# Minibinder design against a Chloroflexota CBS domain-containing protein

Target sequence, possibly one domain of the full protein: MIDYKPGKQAWYEENEPREGKAVDEIWIGDVAGSEVPTCSPTETIGDIRRRTGGWDTCVVVDSKGVVLGLLRKKELDADPKATAEQVMRPGPKTFRPNVTLEELLKSMRDHEIQTNSLVTTAEGRLLGVISRADAEATLAHEQAAETRTDS

Starting binder, 69 residues: SPKYYAYFPVNKDKVKGFSEEEIYELVYLKLKEEEPEVTYEQFLELLKKGKIERFNVGYKYYLFRIEIN

Co-folded model of the target and the binder:
């Protein structure tokens, strides 16, 4: 079986990517992790907790991957018989994949965002998740590599 | 600051019979829970500027996308 994984190409097609982007730009679509647990709005908290193990975050999505809400520790500690849609947090903050890492971090500082940010298409389909810590670490590593190359 | 988006689902069954105005008032209240500083006047300005878009997500939800600066 051929495993086609449409990372950068797929989200460019949805976001009408630009030709000739700068080599030294770091786009969050290239950095965001895709391994975050997801769940449907009709799943119970009990089933979600059993399936996701020790994760303290789950993204509630519809059948096409469109983000509907978030479950964090508080929501995952709710009544095990409640459904995700009954307890989920609405309004998660999202960014498009063609935001640079520096732009994301500036927005996180300006808005005092300490937690994960979602990366989605314009229609709200989940592409990945990026934490402030990972964004900061990635930028620091890239700046160090750039300095060695310039010398 | 770079723009970001917040998405607010509204269960269609729970707003059956609401006017459009009542539905947008509900969306404002959901936004205010997450962004306490936002005023209704600011919300209406976003709506007037086309910064609030509504999508259908399956048969069950309206999804409101709000662009935030």
């Amino acid at each position: 079986m051929i495993d086609y994984k449409p990372g950068k190409q797929a989200w460019y097609e949805e976001n009408e990517p630009r030709e000739g982007k700068a080599v030294d730009e770091i786009w969050i679509g290239d950095v965001a992790g895709s391994e975050v647990p997801t769940c449907s709005p009709t799943e119970t908290i009990g089933d979600i907790r059993r399936r996701t193990g020790g994760w303290d975050t789950c993204v509630v999505v519809d059948s096409k991957g469109v983000v509907l809400g978030l479950l964090r520790k508080k929501e995952l500690d709710a009544d095990p018989k409640a459904t995700a849609e009954q307890v989920m947090r609405p309004g998660p903050k999202t960014f498009r994949p063609n935001v640079t890492l520096e732009e994301l971090l500036k927005s996180m500082r300006d808005h005092e965002i300490q937690t994960n940010s979602l990366v989605t298409t314009a229609e709200g389909r989940l592409l990945g998740v990026i934490s402030r810590a990972d964004a900061e670490a990635t930028l620091a590593h890239e700046q160090a590599a750039e300095t060695r190359t310039d010398s | 600051s770079p723009k970001y988006y917040a998405y607010f689902p509204v269960n269609k069954d729970k707003v059956k019979g609401f006017s459009e105005e009542e539905i947008y008032e509900l969306v404002y209240l959901k936004l205010k829970e997450e962004e306490p500083e936002v005023t209704y006047e600011q919300f209406l300005e976003l709506l007037k500027k086309g910064k609030i878009e509504r999508f259908n997500v399956g048969y069950k939800y309206y999804l409101f996308r709000i662009e935030i600066n």

The site on this CBS domain-containing protein, from a Chloroflexota bacterium, centred on a loop running through target P90, G91, K93, T94, F95 and R96. The binder's first strand lay along it, with backbone hydrogen bonds from Y5 to target T94 and from Y7 to target G91. The binder's N-terminus reached a helix bearing target E103, S107 and H111, while its other strands approached target V66, L68 and A122.

All structures and changes in binding described here were predicted by computation, and none was measured. Each variant was built on, and compared with, the best design so far, called the baseline. Residues belong to the binder unless marked as the target's.

## The N-terminus and first strand

The first variant combined P2M, F8M and P9G. P2 had rested against target E103 and S107, F8 against target P90 and G91, and P9 against target L68. Predicted affinity fell, and no reliable bound structure emerged. Replacing three rings with flexible residues may have loosened both ends of the strand, though their separate effects were unknown.

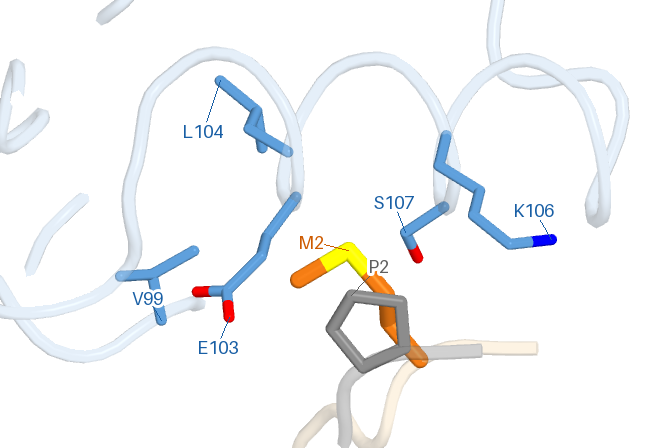
P2M overlaid on the baseline pose near target E103 and S107, with the old side chain gray, the new one orange and target residues blue. Each close-up shows one of several predicted models, with close polar atoms joined by dashes; the description keeps to bonds found in a majority of the models.

P2K, Y4K and N69D came next. P2 had lain on the target helix, Y4 had packed against target K93, F95 and H111, and N69 had only grazed target H111. The modelled interface deteriorated, leaving the binder's placement uncertain. A lysine at position 4 would give up aromatic packing and bring positive charge near target K93, either of which could have contributed.

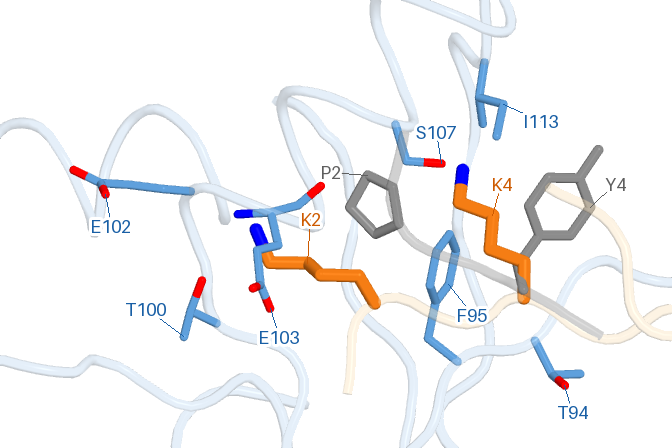
Y4K and P2K overlaid on the baseline pose, with target F95, E103 and S107.

S1Y, F8S and R65Y altered three separate contacts. S1 had hydrogen-bonded to target D110, F8 had covered target P90 and G91, and R65 had bonded to the backbone of target A122 while sitting near the like charge of target R96. Predicted affinity dropped. No trustworthy pose was available, but serine was probably too small and polar to replace the phenylalanine ring.

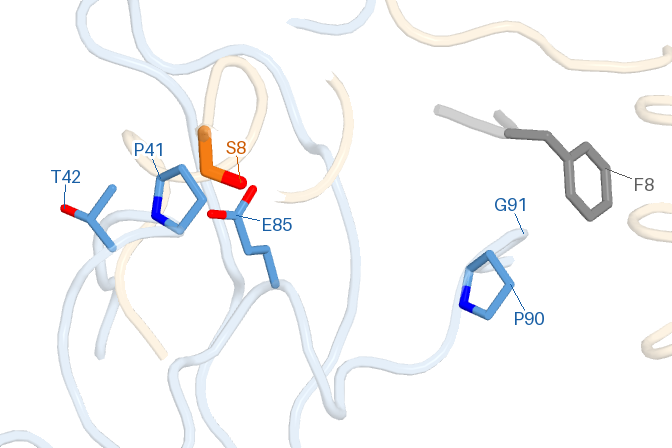
F8S overlaid on the baseline pose beside target P90 and G91.

Another variant carried S1L, P9L and E35Q, changing the hydrogen-bond partner of target D110, the proline on target L68 and the salt-bridge partner of target K93. The modelled interface worsened, with no well-defined binding mode. Leucine kept position 9 nonpolar, so any cost there may have come from its shape or freer backbone. The two polar contacts could also have mattered.

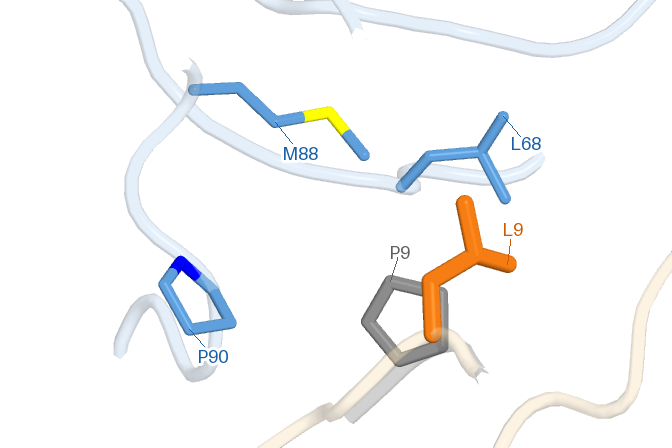
P9L overlaid on the baseline pose near target L68, M88 and P90.

S1G, Y4R and E34I replaced the serine bonded to target D110, the tyrosine on target K93, F95 and H111, and a helix glutamate paired with target R89. Predicted affinity declined, and the complex could not be modelled with confidence. Isoleucine cannot form a salt bridge, and arginine may have been a poor substitute for the ring beside target K93.

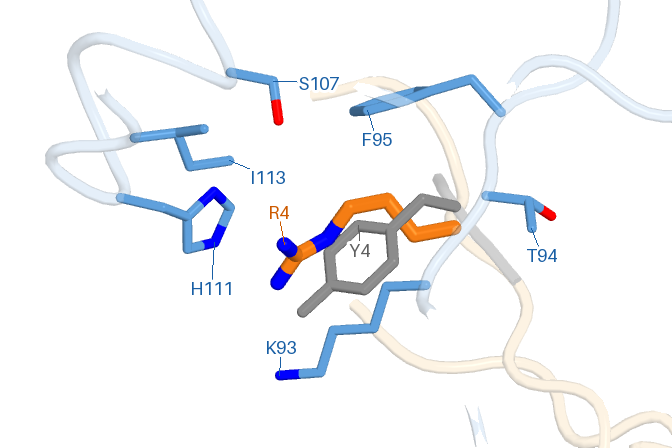
Y4R among target K93, F95 and H111.

Y5K was tested alone. Y5 had made backbone hydrogen bonds with target T94 and laid its ring against target R96. Predicted affinity was essentially unchanged, and the starting design remained the baseline. K5 kept the backbone bonds but lost the packing. Meanwhile Y7 gained contacts with target V67 and P92, including a backbone bond to the latter, and lost its bond to target A122. Position 5 therefore seemed to contribute mainly through its backbone, although the Y7 rearrangement may have offset a loss.

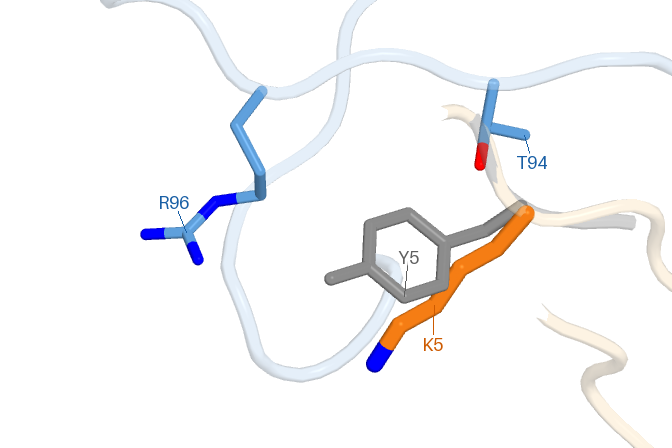
Y5K beside target T94 and R96.

## The sheet and its flanking contacts

F8L, F55V and L63N were made together. F8 had packed on target P90 and G91, F55 had no consistent target contact, and L63 had brushed target V66, V67 and L68. The modelled interface deteriorated and no dependable pose was found. Glycine leaves the target backbone exposed, and a flat ring may have covered it better than leucine. The other substitutions might instead have weakened the binder's own sheet.

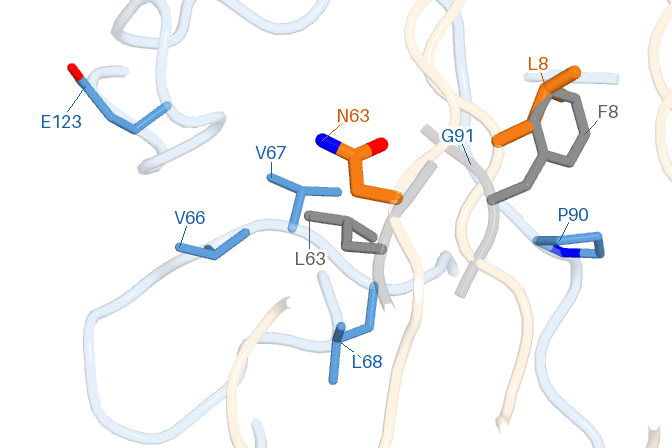
F8L and L63N with target V66, V67, L68, P90 and G91.

V57P changed a single residue in the second strand, where valine had packed against target D62 and V66. Predicted affinity rose, and this variant became the baseline. The proline only skimmed target D62, K64 and V66, so added contact did not explain the gain. It may have adjusted the local backbone shape.

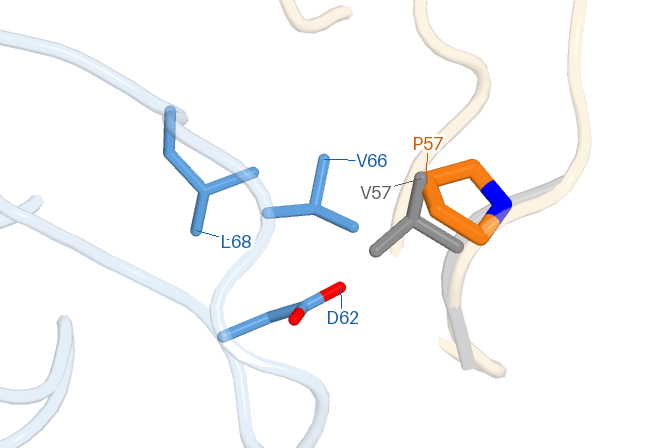
V57P near target D62, V66 and L68.

P2I, P9R and R65I followed. In the new baseline P2 touched target V99, E103 and S107, P9 lay on target L68, and R65 bonded to the backbone of target A122. Predicted affinity fell sharply, without a credible bound structure. A long, charged arginine was a plausible misfit against target L68, and isoleucine at 65 could offer no side-chain hydrogen bond.

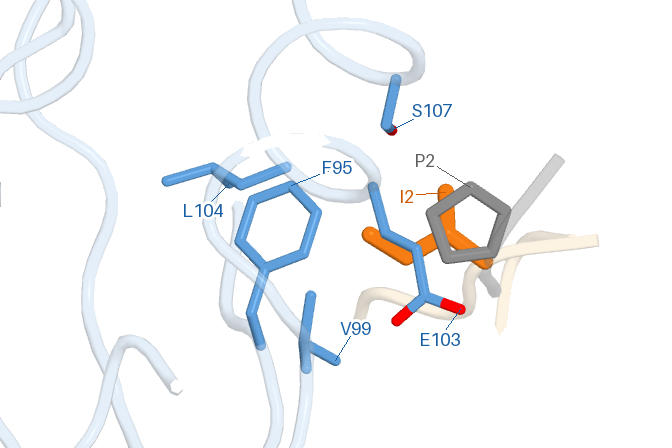
P2I surrounded by target F95, V99, E103 and S107.

The next variant combined Y7L, E33R and L63M. Y7 had paired its backbone with target G91, packed on target T94, E123 and G124, and hydrogen-bonded to target A122. E33 had made marginal contact with target R89, as had L63 with target V66, V67, L68 and E123. The modelled interface deteriorated, and its geometry was unresolved. Leucine lacked the reach and hydroxyl of tyrosine, while R33 may have been repelled by target R89.

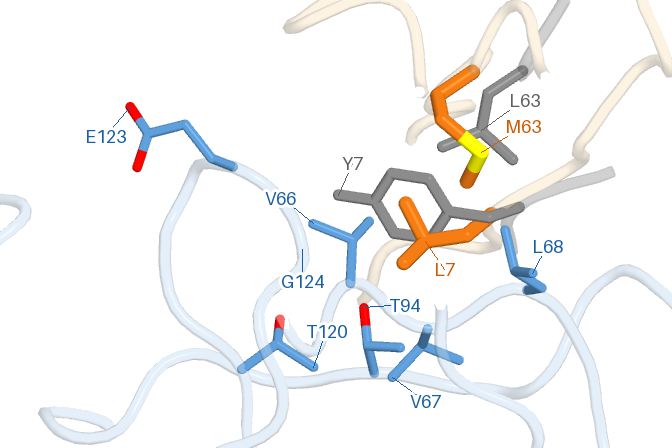
Y7L and L63M with target V66, L68, T94, E123 and G124.

Y4T, P9R and P57E replaced the ring on target K93, F95 and H111, the proline on target L68, and the proline skimming target D62, K64 and V66. A large fall in predicted affinity followed, with no reliable placement of the binder. P9R had now appeared in two steep declines, which made it a suspect without isolating it. Threonine would also cover much less surface than Y4.

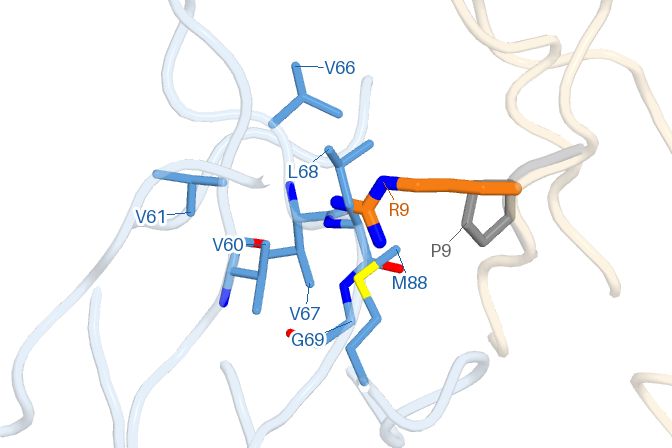
P9R overlaid on the baseline pose near target V66, V67, L68 and M88.

P2Y, Y4N and Y7E changed the residues lying on the target helix, on target F95, and on target T94, E123 and G124, respectively. The modelled interface deteriorated severely, and no convincing complex formed. The loss of two aromatic rings was a likely cause, perhaps compounded by placing a glutamate near target E123.

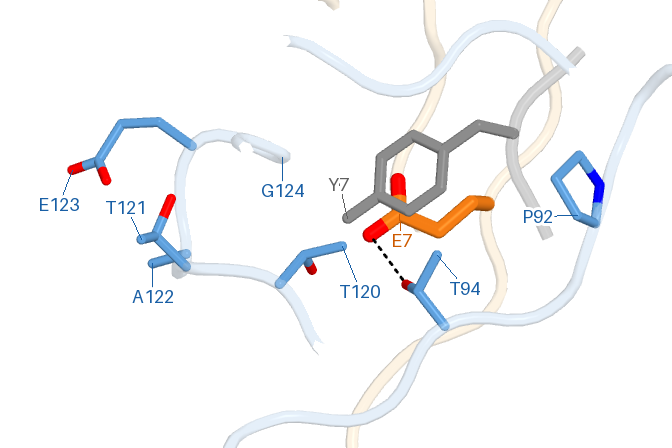
Y7E beside target T94, A122, E123 and G124.

## The central loop and neighbouring charges

A6R, N56G and G58S were introduced together. A6 had packed on target G91, whereas N56 and G58 had no persistent target contacts. Predicted affinity rose substantially, and the variant became the baseline.

R6 hydrogen-bonded to the backbone of target G91 and packed along target G91 and K93, despite the lysine's like charge. G56 and S58 made no lasting contact. Elsewhere, P2 reached target F95, and both N11 and Y61 gained contacts with target E85. Y4 lost its packing on target H111, Y7 its backbone bond to target G91, and E35 its salt bridge to target K93. Arginine's reach and hydrogen bonding offered the most direct explanation, but the other two substitutions may have helped by reshaping the end of the second strand.

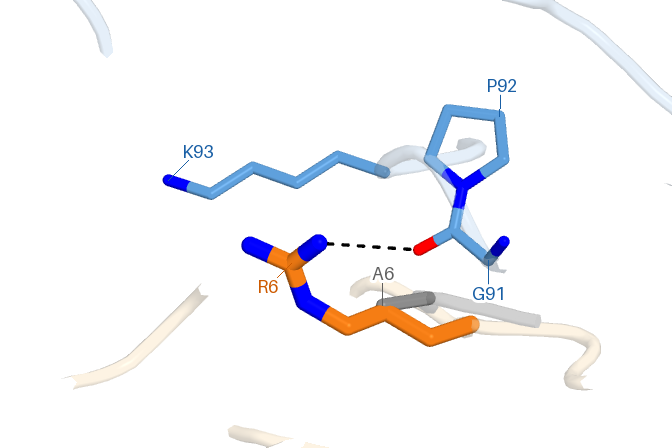
A6R alongside target G91, P92 and K93.

P2Y, P9W and R65F put aromatic side chains at three sites. P2 had nestled among target F95, V99, E103 and S107, P9 had touched target L68, and R65 had bonded to target A122 close to target R96. Predicted affinity dropped steeply, and the bound arrangement was uncertain. The proline sites may have had too little room for such large rings.

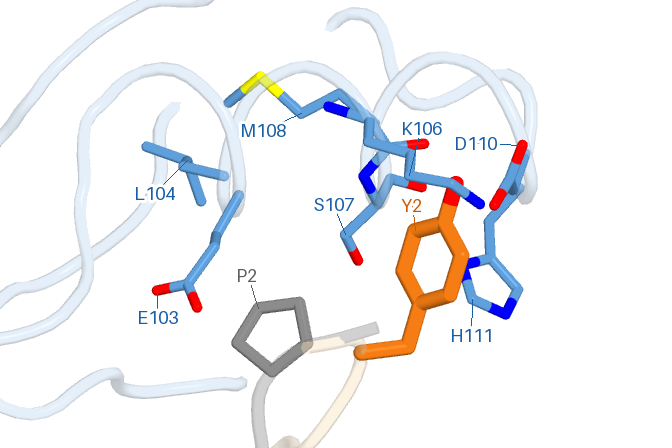
P2Y overlaid on the baseline pose near target E103, S107 and H111.

Y5F, R6E and Y7L changed consecutive residues of the first strand. Y5 had contacted target T94 and R96, R6 target G91 and K93, and Y7 target T94, A122, E123 and G124. The modelled interface became much worse, with no secure pose. Because position 5 had tolerated lysine, the mild Y5F seemed the least likely cause. Glutamate could not donate the hydrogen bond that R6 had, and leucine again removed the Y7 ring.

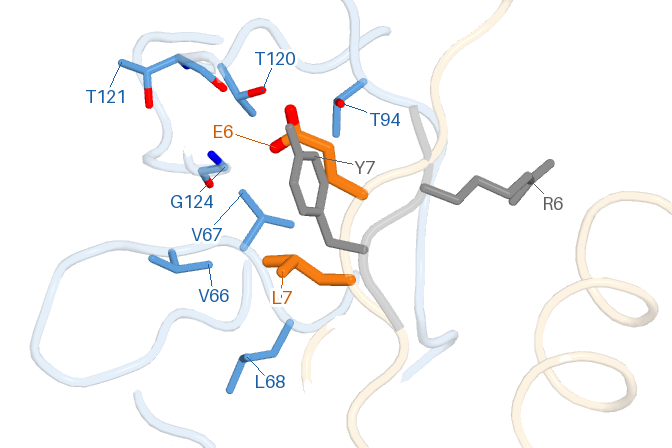
Y7L and R6E overlaid on the baseline pose, with target L68, T94 and G124.

R54K, P57E and R65E formed another variant. Neither R54 nor P57 had a regular target contact in this baseline, while R65 bonded to the backbone of target A122 and sat near target R96. The modelled interface improved, and all three substitutions were carried forward.

E65 formed a salt bridge with target R96, while K54 and E57 had no sustained contact. Y7 lost its contacts with target A122 and E123, and N11 its bond to target E85. Turning repulsion into attraction probably drove the gain, though R65E was never tested alone. The earlier tyrosine, isoleucine and phenylalanine at 65 had removed the positive charge without supplying a negative one. The result also suggested that P57E had not been the main problem in its earlier combination.

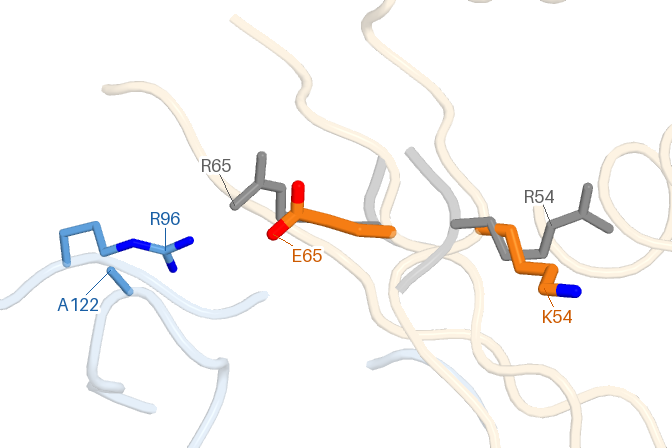
R65E and R54K, with target R96 and A122.

Y4R, R6E and E34I replaced the tyrosine on target K93 and F95, the arginine bonded to target G91, and the glutamate paired with target R89. Predicted affinity fell by a wide margin, so the baseline was kept.

R4 packed on target F95 and H111 and hydrogen-bonded to the histidine, E6 formed a salt bridge with target K93, and I34 packed on target P90 and G91. Y7 gained packing on target V67 and backbone bonds to target G91 and P92. However, the R6 hydrogen bond disappeared, along with the salt bridges from E34 to target R89 and from K60 to target E85. Those losses may have outweighed the gains, showing that an attractive new charge pair need not improve the whole modelled interface.

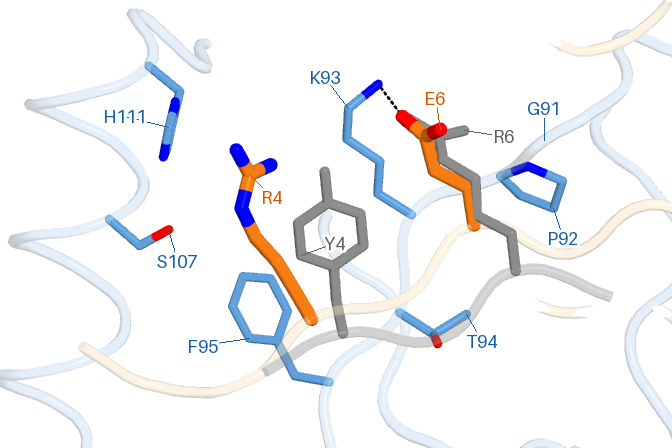
Y4R and R6E near target G91, K93, F95 and H111.

## The resulting design and what the target favored

The best design was the R54K, P57E and R65E variant. It differed from the start by A6R, R54K, N56G, V57E, G58S and R65E, and had a confidently modelled interface with much higher predicted affinity.

Final sequence: SPKYYRYFPVNKDKVKGFSEEEIYELVYLKLKEEEPEVTYEQFLELLKKGKIEKFGESYKYYLFEIEIN

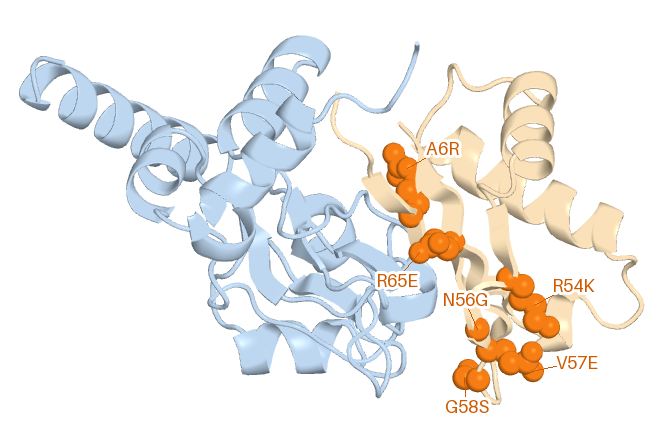
The final complex, with the target pale blue, the binder pale orange and side chains that differ from the start as orange spheres.

The predictions favored a first strand held to target T94 by the backbone of position 5, whose side chain could be tyrosine or lysine. Around it they favored compact prolines at 2 and 9, against the target helix and target L68, and aromatic rings at 4, 7 and 8. In the final model Y4 packed on target K93 and F95, Y7 touched target G124 and hydrogen-bonded to target R96, and F8 covered target P90 and G91.

The preferred polar contacts were arginine at 6 bonding to the backbone of target G91, glutamates at 34 and 65 pairing with target R89 and R96, and K60 and Y61 engaging target E85. Position 57 accepted proline or glutamate with little direct contact.

The predictions disfavored combinations that replaced the prolines at 2 and 9, removed the rings at 4, 7 or 8, put glutamate at 6, or gave up the acid at 34. Those substitutions were only tested in groups, so they marked changes to avoid without establishing the cost of each.